# Reading the interface of a nanobody designed against a Paenibacillus integrase

The target was a site-specific integrase from Paenibacillus, possibly just one domain of it, and the binder was a 126-residue nanobody. Every structure here was computed, and every statement about binding was inferred from those structures without any measurement.

Target sequence: MNYIQGFEAYLRSKDRSENTVSCYIRDVLQFIAWYRGKTEYGLDKWIELDGVEYKKVLQSTNQAILTINRKIASINVFSQWMHQQGYIKEEIHIEAVRNKVVRQYRVVRSRSFCR

Starting nanobody: QVQLVESGGGLVQAGGSLRLSCAASGRISVSYAVGWFRQAQGKEREFVATISWFDGNTYYTNSVKGRFTISRDDATNTVYLQMNSLKPEDTAIYYCAAGYINVEGVGRGPSDYEYWGQGTQVTVSS

Folding the sequences together gives this model.
Amino acid sequence: MNYIQGFEAYLRSKDRSENTVSCYIRDVLQFIAWYRGKTEYGLDKWIELDGVEYKKVLQSTNQAILTINRKIASINVFSQWMHQQGYIKEEIHIEAVRNKVVRQYRVVRSRSFCR
Amino acid sequence: QVQLVESGGGLVQAGGSLRLSCAASGRISVSYAVGWFRQAQGKEREFVATISWFDGNTYYTNSVKGRFTISRDDATNTVYLQMNSLKPEDTAIYYCAAGYINVEGVGRGPSDYEYWGQGTQVTVSS
Repeated sequence: MNYIQGFEAYLRSKDRSENTVSCYIRDVLQFIAWYRGKTEYGLDKWIELDGVEYKKVLQSTNQAILTINRKIASINVFSQWMHQQGYIKEEIHIEAVRNKVVRQYRVVRSRSFCR
Repeated sequence: QVQLVESGGGLVQAGGSLRLSCAASGRISVSYAVGWFRQAQGKEREFVATISWFDGNTYYTNSVKGRFTISRDDATNTVYLQMNSLKPEDTAIYYCAAGYINVEGVGRGPSDYEYWGQGTQVTVSS
């Protein structure tokens, strides 16, 4: 099964806008490219430590916290889907980056998710 | 569902250049790689070059590196193959193809591509 094709179909089944679907897919493909460069293991061997490591990679960039948290949210949705399909044994959850100025982070599911 | 139409093939002398175009109908998903294969007479269809839509990264078979350049225009959903320093060995039918990127990366085999154009002939004379 091509995981990307399956995940895209899943997102479209949830009545997500084209921009939202594209945004999820871009974030997930970015993670997969990193994962593939990091290890010889298939994505079915994805473990919690890999998520923690990727979060550190994202934090090392000059990206806004909101952008990093959007990417984290996309990967968490992908992990939930993979688990539901039986591709991974345990759902992986990456905790969002906290801002020192205590702010509420939210995933905007409409046209503003990627803008 | 994507339809692909190639153009730009023809006859050219060795050392010459050609630019192939592949116009896609409809929107190309960020999950796709779009690229080129070629098939010489009596041979199997072989990978030439592809571009990953989500990040714009390009991939080439070794025999064309430094001579061929793949590019895209997102606004027109068009993929180009600039072929320089052409050799008789480059003579083939060139096919545009589109397919999903997988977790192993972009596909390099014909089976990794779901959509195909009808092909355009490139003939390089000595």

Residues are numbered sequentially along each chain, without an antibody numbering scheme.

The starting design set all three CDR loops against a largely helical surface. In CDR1, Arg27 made a salt bridge with target Glu18 and a hydrogen bond to Ser22, Ser29 and Ser31 hydrogen-bonded to target Glu8, and Val30 rested on target Ser22 and Ile25. In CDR2, Phe54 lay against target Leu29. In CDR3, Tyr100 met target Gln5, while Val103 touched target Tyr3 and Ile32 and made a backbone hydrogen bond to Arg36.

Each round was built on the baseline, meaning the best design so far, and compared with it.

## Round 1: p.Phe54Leu

The mutation p.Phe54Leu in CDR2 was predicted to underperform the baseline by a wide margin. Phe54 had lain on target Leu29, but the leucine variant could not be placed reliably on the target. Leucine is hydrophobic but smaller, which suggests that this spot needed a broad, flat ring.

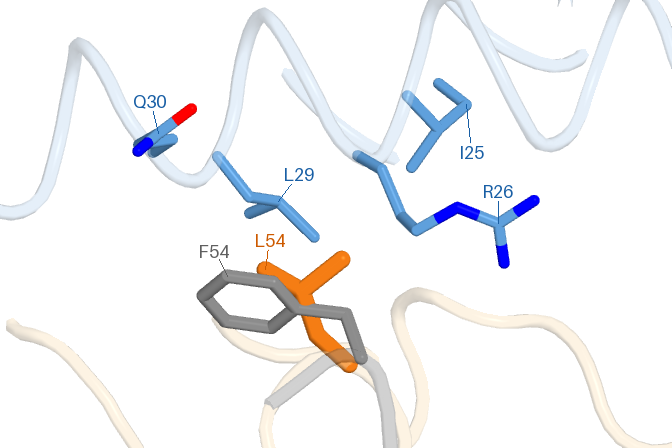
The p.Phe54Leu variant is laid onto the earlier pose, with the old side chain gray, the new one orange and target Ile25, Arg26, Leu29 and Gln30 blue. Only one of the repeated predictions is pictured each time, with dashes for its possible hydrogen bonds; the description keeps to bonds found in a majority of the models.

## Round 2: p.Ala33Val

As a result of p.Ala33Val in CDR1, predicted affinity was gained, and this design became the baseline. Neither side chain held a steady contact with the target. Elsewhere, binder Phe54 reached target Gln30, and binder Ile101 gained packing on target Ile4 and a backbone hydrogen bond to Asn2. Binder Arg27 stopped packing on target Glu18, and binder Ser29 lost its bond to Glu8. The bulkier, branched valine may have helped indirectly by repositioning the loops.

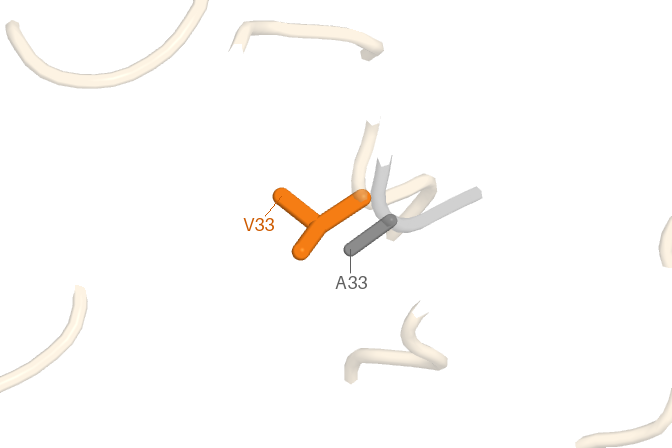
The p.Ala33Val site is shown, with no target residue close enough to draw.

## Round 3: p.Ser31Gly

With p.Ser31Gly in CDR1, predicted binding was about the same as the baseline's, and serine stayed. The hydrogen bond to target Glu8 disappeared, and glycine only grazed target Ile4, Ile25 and Leu29. Binder Ser29 took up a bond to Glu8 and binder Arg27 settled against target Arg12 and Glu18, while binder Ile101 and Glu104 lost packing on Ile4 and Tyr3, respectively. These changes may have cancelled out.

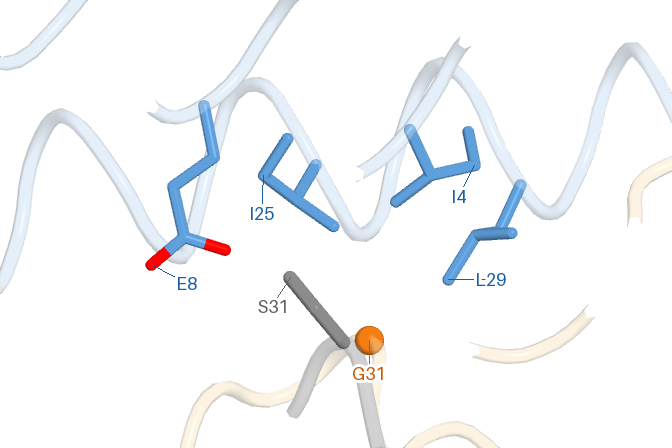
The p.Ser31Gly site is shown with target Ile4, Glu8, Ile25 and Leu29.

## Round 4: p.Arg27Glu

Modelled binding after p.Arg27Glu in CDR1 was weaker, so the mutation was dropped. Neither the baseline's arginine nor the glutamate kept a steady target contact, and binder Ser29 actually regained its bond to target Glu8. The contacts did not explain the loss, although a negative charge near target Glu18 could have been unfavorable.

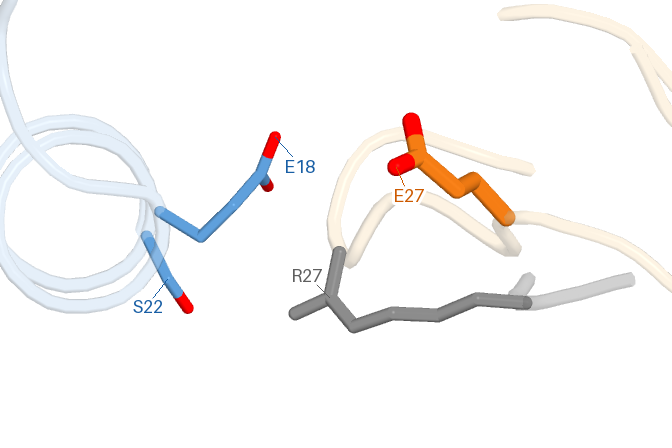
The p.Arg27Glu site is shown with target Glu18 and Ser22.

## Round 5: p.Val30Trp and p.Asn102Leu

After p.Val30Trp in CDR1 and p.Asn102Leu in CDR3, the binder was expected to show a large loss in affinity, and neither was kept. Val30 had fitted against target Ser22, Ile25 and Arg26, while Asn102 had only brushed target Met1 and Asn2. The double mutant had no dependable pose. Tryptophan may have been too bulky for valine's place, but the two effects could not be separated.

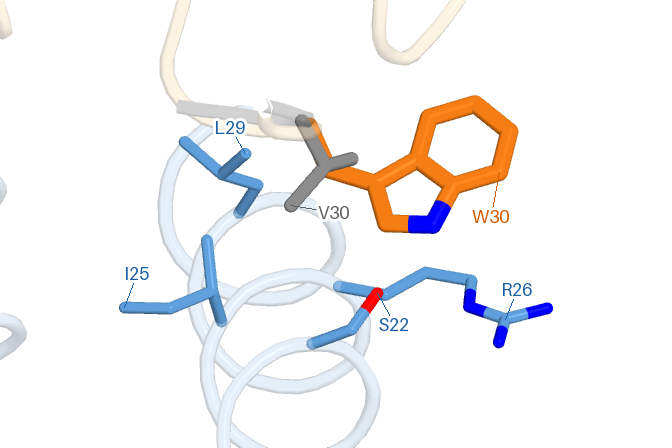
The p.Val30Trp site is shown with target Ser22, Ile25, Arg26 and Leu29.

## Round 6: p.Tyr100Phe

The mutation p.Tyr100Phe in CDR3 underperformed the baseline in the prediction and was discarded. Both rings lay against target Gln5, so the contacts offered no explanation. Only the hydroxyl had been removed, and it may have suited the polar surroundings of target Gln5 and Glu8.

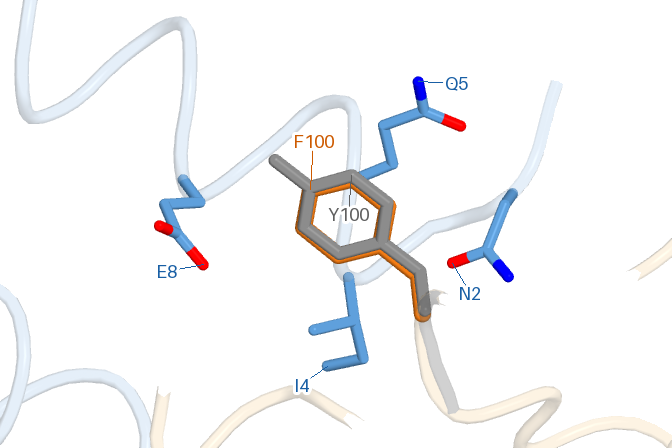
The p.Tyr100Phe site is shown with target Asn2, Ile4, Gln5 and Glu8.

## Round 7: p.Val30Met

As a result of p.Val30Met in CDR1, predicted affinity was lost, and valine stayed. Valine had touched target Ser22, Ile25 and Arg26, whereas methionine kept only Arg26. A long, flexible chain apparently fitted this helix face less well than a compact, branched one.

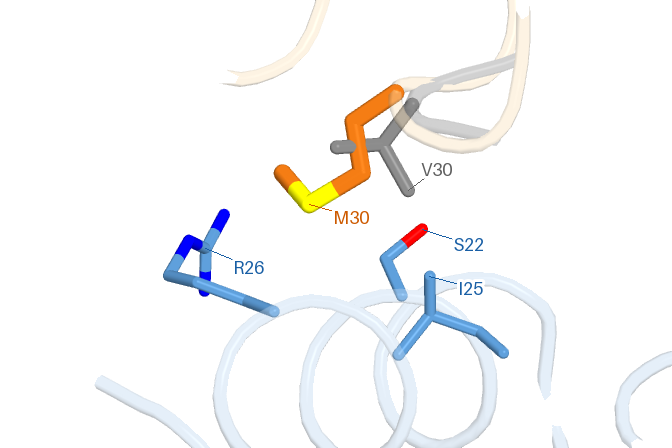
The p.Val30Met site is shown with target Ser22, Ile25 and Arg26.

## Round 8: p.Arg108Thr

With p.Arg108Thr in CDR3, predicted binding was stronger, and the mutation joined p.Ala33Val in the baseline. Neither residue made a lasting contact with the target, so contacts did not account for the gain. Removing a long, positively charged side chain might have altered the loop's preferred shape or its electrostatics.

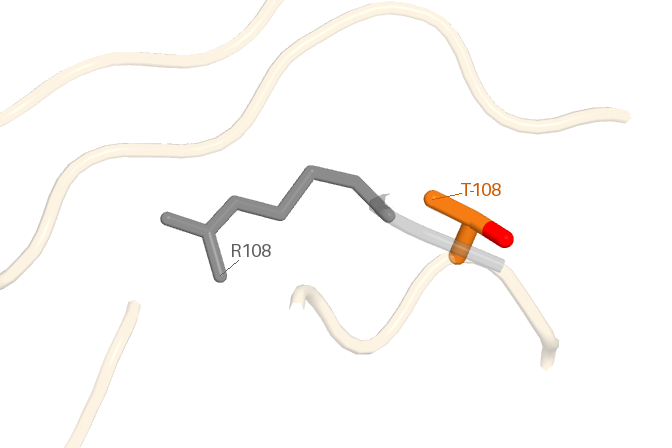
The p.Arg108Thr site is shown, with no target residue near enough to draw.

## Round 9: p.Glu114Arg

Computed binding after p.Glu114Arg in CDR3 was much weaker, and the baseline stood. Glutamate had just reached target Gln5, while arginine had no steady partner. Binder Ser29 gained a bond to target Glu8, but binder Tyr100 lost its packing on that residue. The long, positive side chain may have disturbed how CDR3 sat.

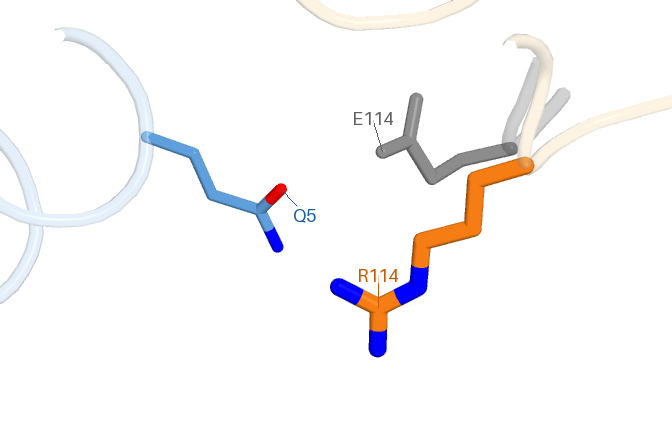
The p.Glu114Arg site is shown with target Gln5.

## Round 10: p.Glu104Ile

After p.Glu104Ile in CDR3, the binder was predicted to lose a great deal of affinity, so glutamate stayed. It had rested on target Tyr3 and hydrogen-bonded to the backbone of Leu43, in a target loop. Isoleucine lost both and made only a backbone hydrogen bond to target Arg36. A hydrocarbon side chain cannot accept a hydrogen bond, which probably contributed to the drop.

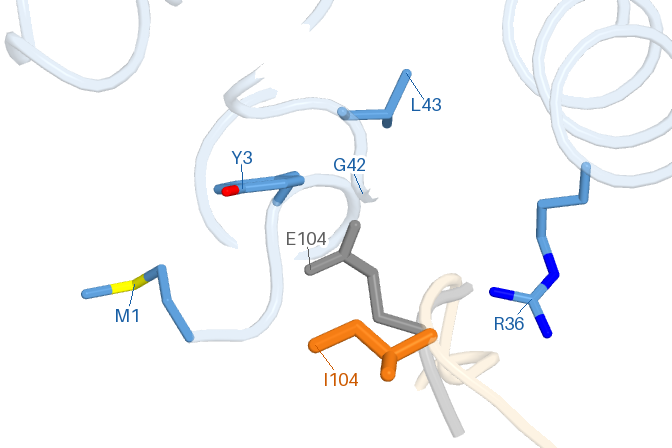
The p.Glu104Ile site is shown with target Met1, Tyr3, Arg36, Gly42 and Leu43.

## Round 11: p.Val30Glu

The mutation p.Val30Glu in CDR1 was predicted to fall far below the baseline and was set aside. In this baseline, valine lay against target Ile25 and Arg26. Glutamate kept Arg26 and formed a salt bridge with it, but lost Ile25, as methionine had. An exposed ion pair was apparently a poor trade for snug hydrophobic contact.

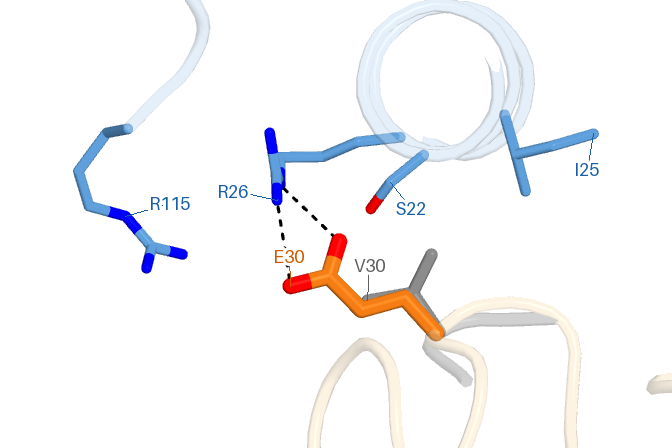
The p.Val30Glu site is shown with target Ser22, Ile25, Arg26 and Arg115.

## Round 12: p.Val103Ile and p.Glu114Asp

As a result of p.Val103Ile and p.Glu114Asp, both in CDR3, modelled affinity fell, and neither was retained. Isoleucine kept valine's contacts with target Ile4 and Ile32, adding Tyr3 and a backbone bond to Arg36. The shorter aspartate lost the light touch on target Gln5. Binder Glu104 also lost its bond to the target Leu43 backbone, which may have outweighed the additions, though neither mutation could be blamed alone.

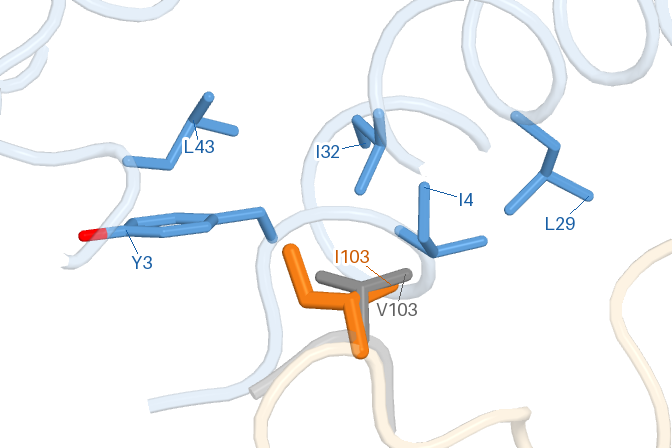
The p.Val103Ile site is shown with target Tyr3, Ile4, Leu29, Ile32 and Leu43.

## Round 13: p.Gly107Asn and p.Glu114Gln

With p.Gly107Asn and p.Glu114Gln in CDR3, predicted binding was stronger than the baseline's, and both were carried forward. Position 107 had no steady target contact before or after, and glutamine gave up glutamate's faint contact with target Gln5. Binder Tyr100 gained a backbone hydrogen bond to target Asn2, while binder Ile101 left target Leu29. Replacing a flexible glycine and removing a charge may have reseated the loop, but the credit belonged to the pair.

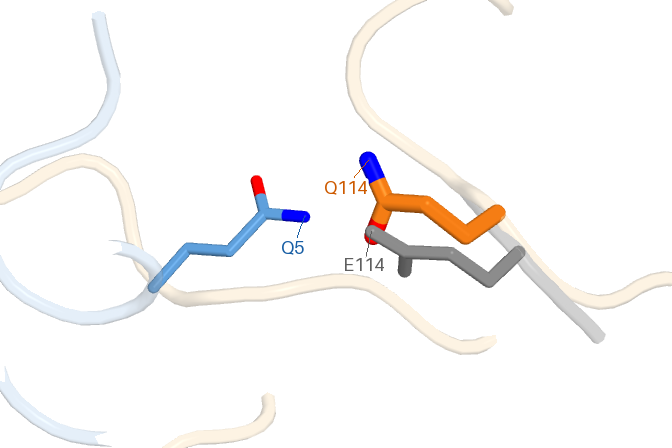
The p.Glu114Gln site is shown with target Gln5.

## Round 14: p.Phe54Tyr

Expected binding after p.Phe54Tyr in CDR2 was about the same, so phenylalanine remained. Both rings lay across target Arg26, Leu29 and Gln30. Taken with the leucine result, this suggested that the aromatic ring mattered and an added hydroxyl made little difference.

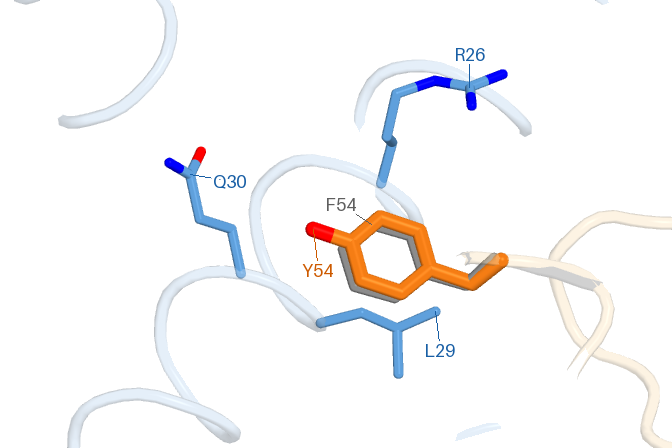
The p.Phe54Tyr site is shown with target Arg26, Leu29 and Gln30.

## Round 15: p.Ser31Gly

After p.Ser31Gly in CDR1, now on the newer baseline, the binder showed rough parity in predicted affinity, and serine was kept. Glycine again gave up the bond to target Glu8 and only skimmed Ile4, Ile25 and Leu29. Binder Arg27 came against the like-charged target Arg12. Binder Ser29 once more bonded to Glu8, suggesting that either serine could serve as its partner.

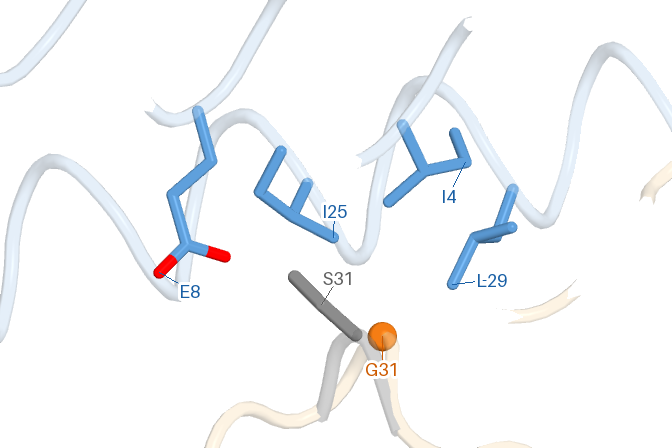
The p.Ser31Gly site is shown with target Ile4, Glu8, Ile25 and Leu29.

## Round 16: p.Ile101Ser and p.Glu104Leu

Together, p.Ile101Ser and p.Glu104Leu in CDR3 were predicted to underperform the baseline badly, and both were dropped. Serine kept the backbone bond to target Asn2 but lost isoleucine's packing on Ile4. Leucine touched target Tyr3, Arg36, Gly42 and Leu43 and made a backbone bond to Arg36, yet lacked glutamate's bond to Leu43. Binder Ser29 and Ser31 gained contacts with target Glu8 and Ile4, respectively, while binder Tyr100 left Glu8. The result echoed round 10, although either mutation could have contributed.

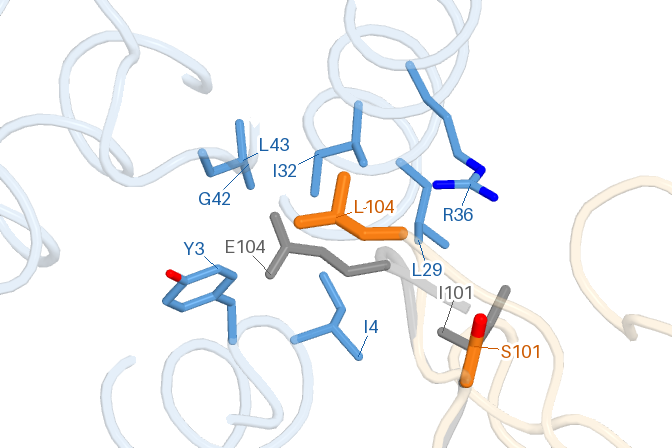
The p.Ile101Ser and p.Glu104Leu sites are shown with target Tyr3, Ile4, Leu29, Ile32, Arg36, Gly42 and Leu43.

## The final design and what the target wants

The best design came from round 13 and carried p.Ala33Val, p.Gly107Asn, p.Arg108Thr and p.Glu114Gln. It was predicted to bind far better than the start, with a confidently modelled interface.

Final nanobody: QVQLVESGGGLVQAGGSLRLSCAASGRISVSYVVGWFRQAQGKEREFVATISWFDGNTYYTNSVKGRFTISRDDATNTVYLQMNSLKPEDTAIYYCAAGYINVEGVNTGPSDYQYWGQGTQVTVSS

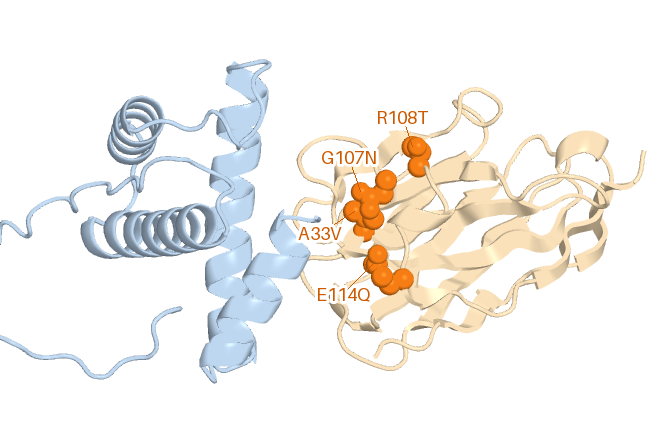
The final complex is shown with the target pale blue, the binder pale orange and the side chains that differ from the start as orange spheres.

The predictions favored a compact hydrophobic residue at binder position 30, against target Ser22 and Ile25, and an aromatic ring at 54, across target Arg26, Leu29 and Gln30. In CDR3, they favored tyrosine at 100, on target Ile4, Gln5 and Glu8, and glutamate at 104, resting on target Tyr3 and bonding to the Leu43 backbone. Binder Ile101 and Val103 supplied hydrophobic contact with target Ile4, and Val103 also with Tyr3 and Ile32, though neither was changed alone. The backbones of binder residues 100 and 101 held target Asn2, while the bond from binder Ser31 to target Glu8 appeared replaceable.

The predictions argued against long or charged side chains at binder position 30, leucine at 54, phenylalanine at 100, aliphatic replacements at 104, glutamate at 27 and arginine at 114. Added contacts did not guarantee a better result. All four retained mutations lay at positions without steady target contact, so the predictions favored preserving the main contact residues and adjusting the loops that support them.